# Editing a minibinder against a Solirubrobacterales cupin domain

A lone tyrosine sits in a loop beside the strands that form most of this binding site, with leucines, valines and several glutamates nearby. The target is a quercetin 2,3-dioxygenase C-terminal cupin domain-containing protein from Solirubrobacterales, and the binder was a 75-residue miniprotein. All structures and changes in binding described here were computed, not measured.

Target sequence: MRTGEQLVDGRTGVQVVVLADAHDTGGAYGLLEVALPGGTCRSVGGRPAPLRLELEILHGHLLVDGDPLRAGDQVALAGDALARWTVEAGRGVLLLVEIRPGGHLRAAVQMLLDGD

Starting binder: MYEYYKDPNGGIWFYDGYSWLYLPKDPNGIAQKWLLDEIPEGVEVIEISEEEYQEILLELLKQRFKQYEERRRKR

The predicted pose of the binder on its target:
Amino acid sequence: MRTGEQLVDGRTGVQVVVLADAHDTGGAYGLLEVALPGGTCRSVGGRPAPLRLELEILHGHLLVDGDPLRAGDQVALAGDALARWTVEAGRGVLLLVEIRPGGHLRAAVQMLLDGD
Amino acid sequence: MYEYYKDPNGGIWFYDGYSWLYLPKDPNGIAQKWLLDEIPEGVEVIEISEEEYQEILLELLKQRFKQYEERRRKR
Repeated sequence: MRTGEQLVDGRTGVQVVVLADAHDTGGAYGLLEVALPGGTCRSVGGRPAPLRLELEILHGHLLVDGDPLRAGDQVALAGDALARWTVEAGRGVLLLVEIRPGGHLRAAVQMLLDGD
Repeated sequence: MYEYYKDPNGGIWFYDGYSWLYLPKDPNGIAQKWLLDEIPEGVEVIEISEEEYQEILLELLKQRFKQYEERRRKR
């Protein structure tokens, strides 16, 4: 995954933009801007790798296992923990996702696009 | 096929054959996804090449990343 790469999953409508890759951060993390369409309801995570995500909500409301997150909220998730992400119908969510370490950026993008 | 545009405010538009992505010039502006066949009515755009799109995109992304790094240091 390289900075500037844009991916859209035509089945789910999920969109990912790579803001920074490992080269930009010295390997420490990668950074994604992720758009989830309204009505999204899917499981994310459950990977066996030591992949960590830190989410920051930029716009909209995201429910993670029923817990509401709004603009300005941040949450950390382990990649091996399965969580249910829900977006209200009619309103999309935009978030930043920091992936640690930066070498796991591709795996994180696949996890975000492949959801159940 | 992919189509690329810019607008008078310095923002850029990308069409992937299914939906539109808008990235505003303002680094605090929110990227948006449109599930539409065309750019919304009233938006003035100029088609640009993939090369010009990528040049503008990388410049805008650098600014967004620098702002993120500043917030990250404050955490």

In the starting model, the binder's helix ran from Tyr53, at target Gln6, through Leu61, against target Val17 and Leu19, to Phe65 and Tyr68, both against target Tyr29. Binder Arg64, Arg71, Arg72 and Arg75 formed salt bridges with target glutamates.

## Round 1: Tyr18→His/Lys33→Gly/Leu61→Lys

Introduced into the starting design, Tyr18→His/Lys33→Gly/Leu61→Lys produced no net change in predicted binding. In the binder's loops, His18 lost a faint contact with target Gly10, and Gly33 only grazed the surface where lysine had rested on target Gly13 and Gln15. On the helix, Lys61 kept target Leu19 but traded Val17 for Thr3 and Gly4. Gains and losses may have cancelled, and the edits were not kept.

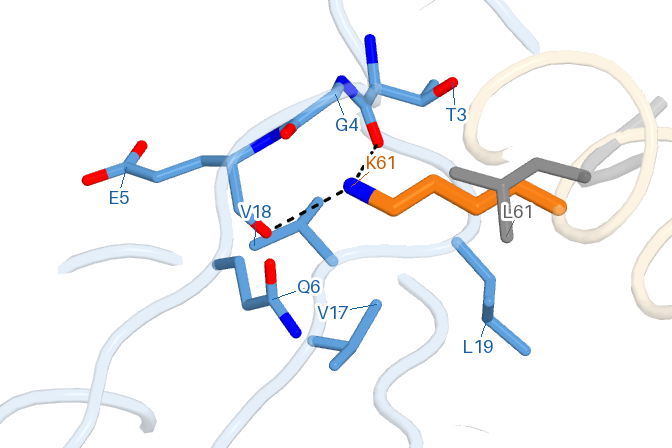
Leu61→Lys near target Thr3, Gly4, Val17 and Leu19, with the old side chain gray, the new one orange and target residues blue. Dashes in these pictures mark polar contacts in a single prediction; the text counts only contacts that most of the models share.

## Round 2: Lys33→Pro

Bearing Lys33→Pro, the binder was predicted to bind with about unchanged strength. Proline gave up the loop's contacts with target Gly13 and Gln15, while neighboring binder Trp34 picked up target Gly92. The lysine's contacts therefore seemed dispensable. The starting design stayed.

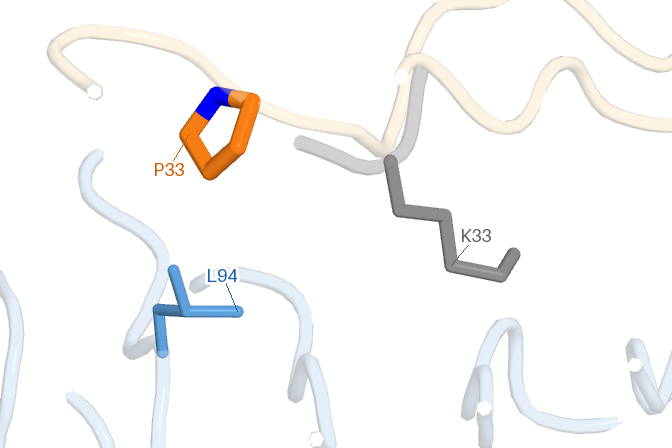
Lys33→Pro near target Leu94, with the old binder laid onto the new pose.

## Round 3: Tyr53→Val

For the binder carrying Tyr53→Val, the predicted association was disfavored relative to the starting design. The helix tyrosine had both packed against target Gln6 and hydrogen-bonded to it. Valine is shorter and has no hydroxyl, which may explain the loss, although the variant could not be placed reliably on the target.

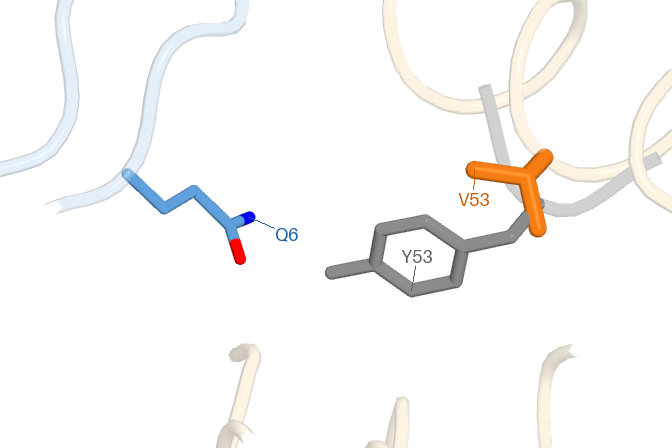
Tyr53→Val beside target Gln6, with the variant laid onto the earlier pose.

## Round 4: Tyr53→Lys/Leu58→Ile

Tyr53→Lys/Leu58→Ile produced a loss in predicted binding. Lysine can donate hydrogen bonds but lacks the flat ring that had rested on target Gln6. Leu58, further along the helix, had only brushed target Thr3 and Gly4. The variant's placement was uncertain, and neither edit could be blamed alone.

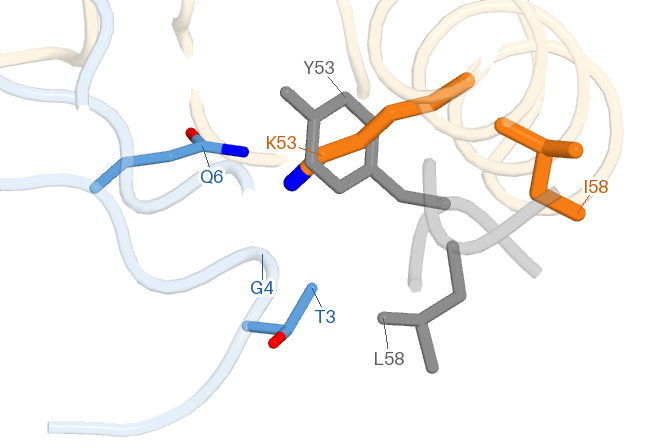
Tyr53→Lys/Leu58→Ile near target Thr3, Gly4 and Gln6.

## Round 5: Leu58→Asp

With Leu58→Asp, the binder was expected to bind less strongly. Leucine's light contact with target Thr3 and Gly4 hardly explained this, and no dependable pose emerged. Aspartate is a poor helix former and is costly to shield from water, so either property could have contributed.

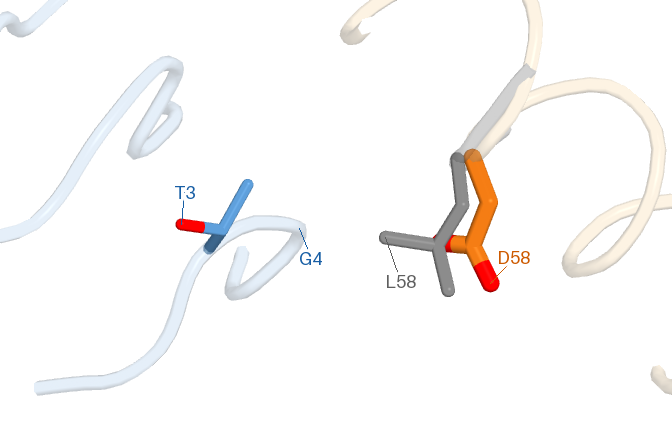
Leu58→Asp near target Thr3 and Gly4.

## Round 6: Ala31→Ile/Tyr68→Trp

With Ala31→Ile/Tyr68→Trp, the modelled association was less favorable than for the starting design. Binder Ala31, in a loop, had grazed target Leu94. Binder Tyr68 had lain against target Tyr29, Leu31, Leu96 and Glu98, hydrogen-bonding to the last. Both edits added bulk, but without a reliable pose it was unclear whether either caused crowding.

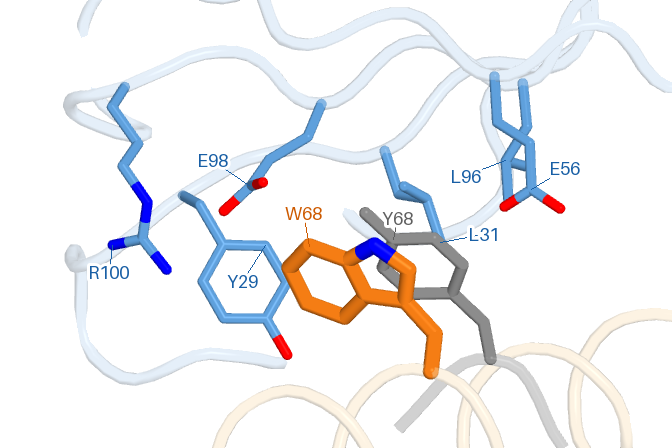
Tyr68→Trp among target Tyr29, Leu31, Leu96 and Glu98.

## Round 7: Leu61→Ala

Introduced into the starting design, Leu61→Ala produced a large gain in predicted binding. Alanine kept the contact with target Leu19 and gave up Val17. Binder Phe14 gained target Val8, while binder Tyr68 and Arg72 stopped packing on target Glu98. A small, helix-favoring side chain may have let the helix settle more comfortably against the target's strands. This became the best design so far.

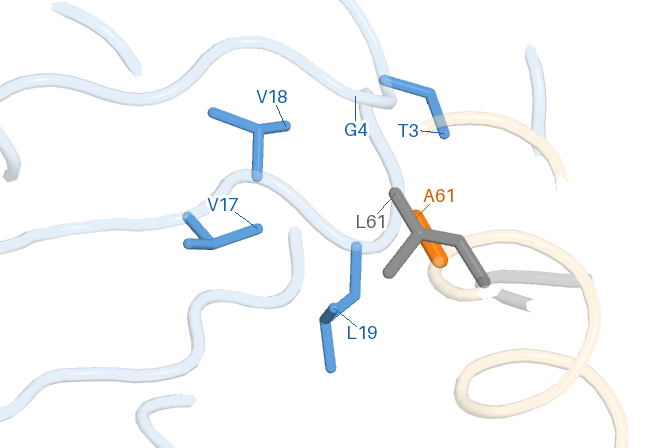
Leu61→Ala facing target Val17 and Leu19.

## Round 8: Lys33→Ala/Leu57→Phe/Tyr68→Phe

Bearing Lys33→Ala/Leu57→Phe/Tyr68→Phe, the binder was predicted to bind far less strongly than the best design so far. Lys33 had been only marginally in touch with target Arg91. Phe57 put a larger side chain where leucine had met target Gly4, and Phe68 lacked the hydroxyl that had bonded to target Glu98. The complex could not be modelled with confidence, leaving the cause unresolved.

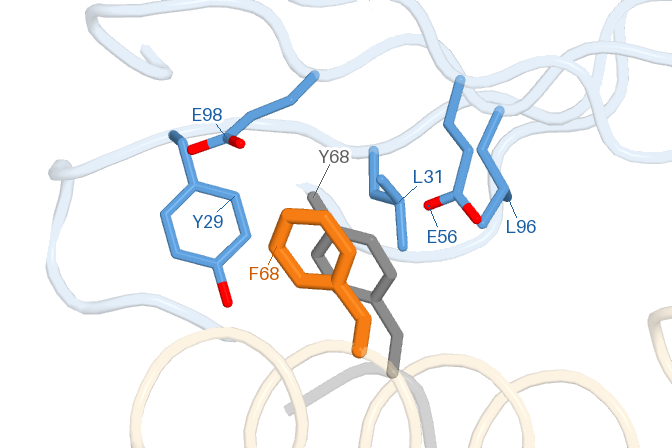
Tyr68→Phe near target Tyr29, Leu31, Leu96 and Glu98.

## Round 9: Asp16→Met/Ala61→Met/Arg71→Asn

For the binder carrying Asp16→Met/Ala61→Met/Arg71→Asn, the computed association was strongly disfavored relative to the best design so far. Met16 loosened a loop contact with target Val8, and the short, neutral Asn71 lost the salt bridge to target Glu56. Met61 reached target Val17 again, as leucine had, while binder Leu57 left target Gly4 and binder Arg64 left target Leu19. Renewed bulk at position 61 and the missing charge pair were both plausible causes.

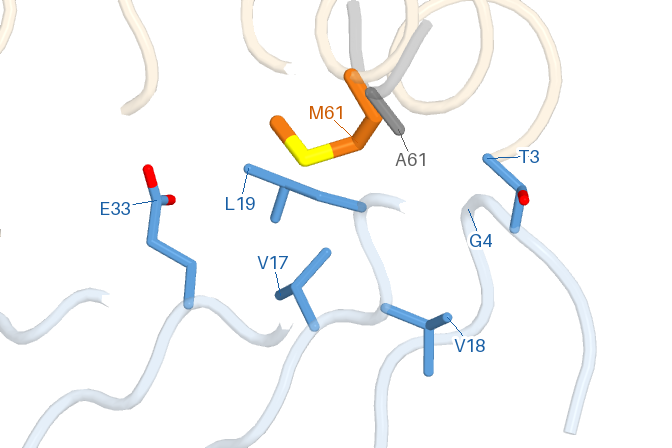
Ala61→Met against target Val17 and Leu19.

## Round 10: Phe14→Leu/Leu21→Val

Added to the best design so far, Phe14→Leu/Leu21→Val produced a gain in predicted binding. Both positions lay on binder strands. Phe14 had packed on target Gln6 and Val8, whereas leucine only skimmed Gln6. Val21 kept target Gln15 and added Val8. The pose shifted, bringing binder Ala31 onto target His59 and binder Phe65 onto target Leu19, while binder Asp16 left target Val8. The smaller pair may have allowed a better fit, and both edits were carried forward.

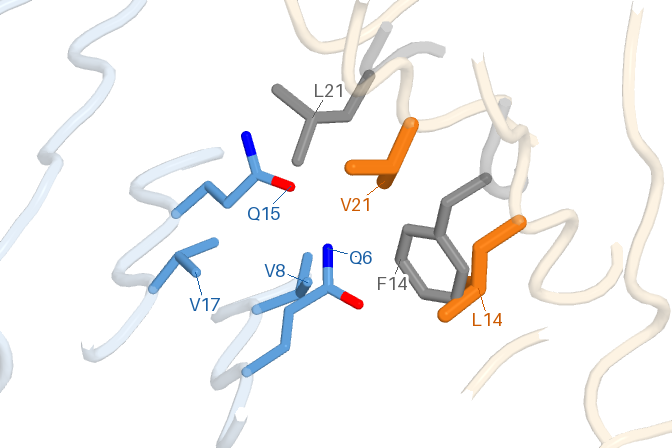
Phe14→Leu/Leu21→Val opposite target Gln6, Val8 and Gln15.

## Round 11: Leu58→Thr/Phe65→Asn

With Leu58→Thr/Phe65→Asn, predicted binding was much weaker than for the best design so far. Thr58 loosened the contact with target Thr3. Phe65 had spanned target Leu19, Ala20, Asp24, Thr25 and Tyr29, but the small, polar asparagine retained only Leu19. Binder Tyr68 also slipped off target Tyr29 and Leu31. Losing the ring probably undermined this cluster, though its effect was not isolated.

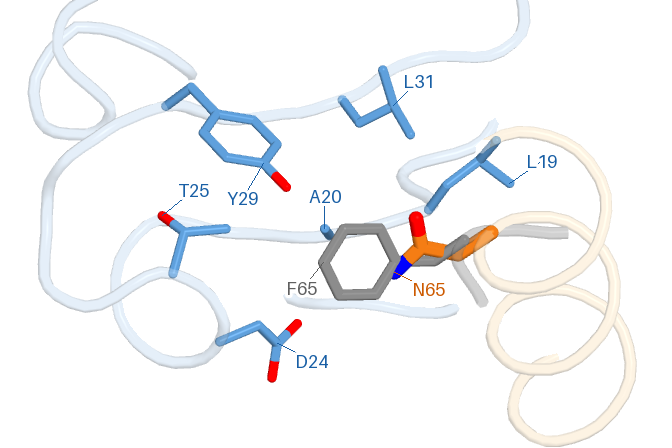
Phe65→Asn near target Leu19, Ala20, Asp24, Thr25 and Tyr29.

## Round 12: Tyr68→Glu

For the binder carrying Tyr68→Glu, the predicted association fell below that of the best design so far. Glutamate still touched target Leu31 and Leu96 but lost Tyr29 and the hydrogen bond to Glu98. It also brought a negative charge close to target Glu56. Repulsion and the missing ring together offered a likely explanation.

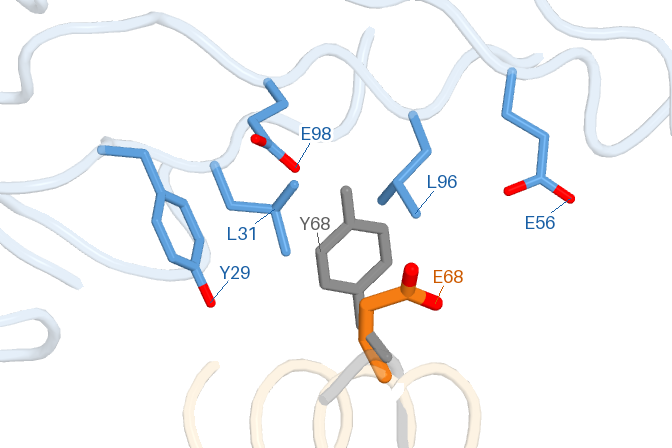
Tyr68→Glu near target Tyr29, Leu31, Glu56, Leu96 and Glu98.

## Round 13: Trp34→Glu

Introduced into the best design so far, Trp34→Glu produced a large loss in predicted binding. This strand tryptophan had covered target Ala35 and Leu94, whereas glutamate made no lasting contact. The pose shifted, and binder Val21, Ala31 and Leu57 came away from target Val8, His59 and Gly4, respectively. Leaving the nonpolar patch uncovered probably cost the binder an anchor.

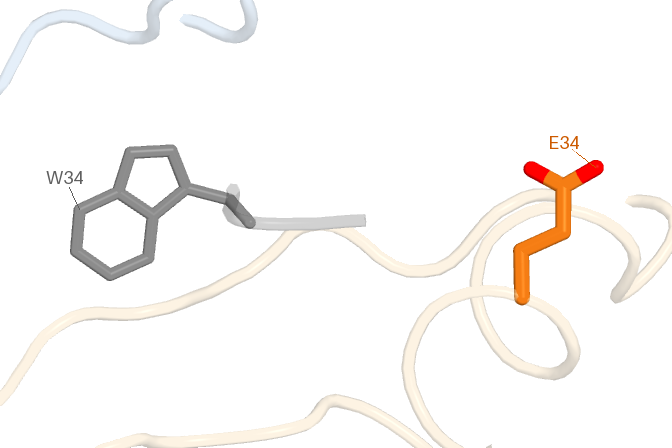
Trp34→Glu, with the old binder laid onto the new pose.

## Round 14: Lys33→Pro/Trp34→Glu/Tyr68→Trp

Bearing Lys33→Pro/Trp34→Glu/Tyr68→Trp, the binder was predicted to bind more strongly than the best design so far. Lys33 had made no steady contact, but Pro33 took over target Ala35 and Leu94 from Trp34, while Glu34 just reached target Gln15. Trp68 packed on target Tyr29, Leu31, Leu96 and Glu98 without tyrosine's hydrogen bond. Binder Leu23 and Leu35 gained target Val17 and Gly10, respectively, although binder Phe65 left target Asp24 and Thr25.

Each edit had appeared earlier in a variant with unchanged or weaker predicted binding. Here, proline plausibly covered the patch that glutamate had left bare in round 13, but credit belonged to the combination. All three were carried forward.

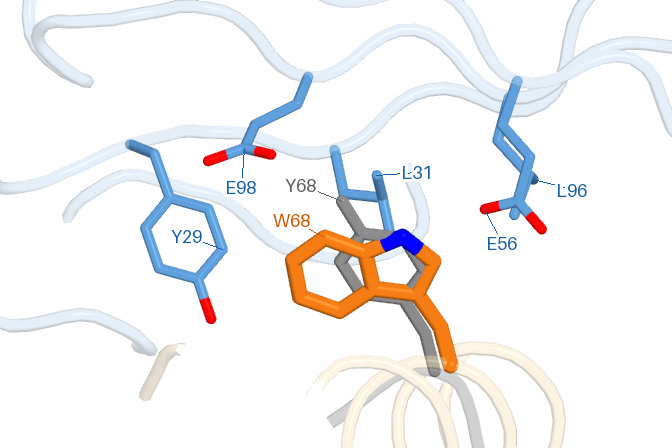
Tyr68→Trp against target Tyr29, Leu31, Leu96 and Glu98.

## Round 15: Gln32→Ala

With Gln32→Ala, the modelled association was far less favorable than for the best design so far. This loop glutamine had only lightly touched target His59, Gly92 and Leu94, and the variant had no trustworthy pose. Those contacts did not explain so large a loss; glutamine may have helped shape the loop.

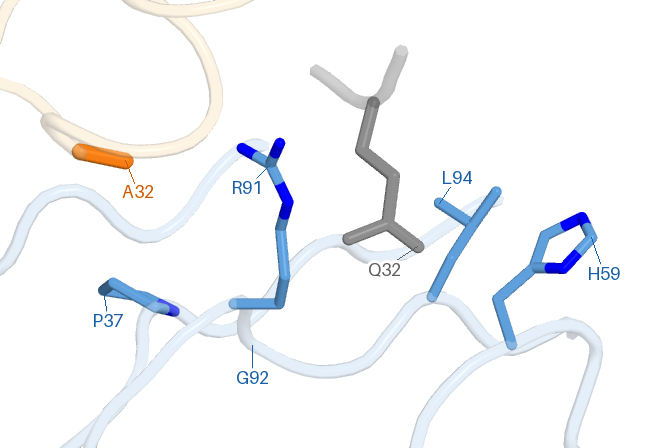
Gln32→Ala near target His59, Gly92 and Leu94, with the variant laid onto the earlier pose.

## Round 16: Trp13→Ala/Ser19→Asn/Ala31→Pro

Made in the best design so far, Trp13→Ala/Ser19→Asn/Ala31→Pro produced a large loss in predicted binding. None of these positions touched the target steadily, before or after. Yet the pose shifted, binder Val21 and Leu23 left target Val8 and Val17, and binder Pro27 lost its backbone hydrogen bond to target His59. Removing a large strand residue or constraining the loop with proline may have altered the binder's own shape.

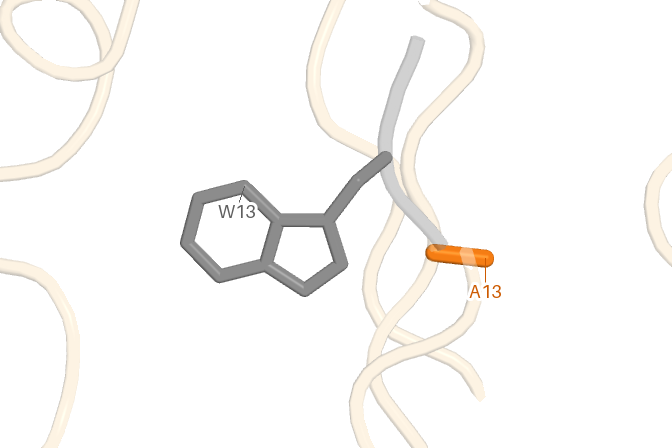
Trp13→Ala, with the old binder laid onto the new pose.

## The resulting design

The design from round 14 was the best overall, carrying Phe14→Leu/Leu21→Val/Lys33→Pro/Trp34→Glu/Leu61→Ala/Tyr68→Trp. Its interface was modelled with confidence, and its predicted binding was far stronger than at the start.

Final binder: MYEYYKDPNGGIWLYDGYSWVYLPKDPNGIAQPELLDEIPEGVEVIEISEEEYQEILLELAKQRFKQWEERRRKR

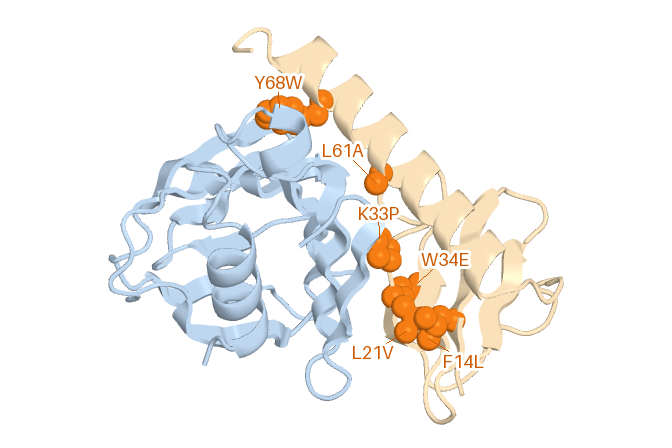
The final complex, with the target pale blue, the binder pale orange and side chains that differ from the start as orange spheres.

## What this target wants

Along the binder's helix, the predictions favored tyrosine at 53 for target Gln6, leucines at 57 and 58 beside target Gly4 and Thr3, and a small alanine at 61 over target Leu19. They favored aromatic rings at 65 and 68 around target Tyr29, with the ring at 68 also covering target Leu31 and Leu96. Binder arginines 64, 71 and 72 complemented target Glu33, Glu56 and the Glu54/Glu98 pair, respectively, though none was tested alone.

Away from the helix, the predictions favored nonpolar cover for target Ala35 and Leu94, from either Trp34 or Pro33 in the binder. They also favored the smaller Leu14/Val21 pair near target Val8, and keeping binder Gln32. They disfavored acidic residues at binder positions 58 and 68, replacing Tyr53, and removing Trp34 with nothing to take its place.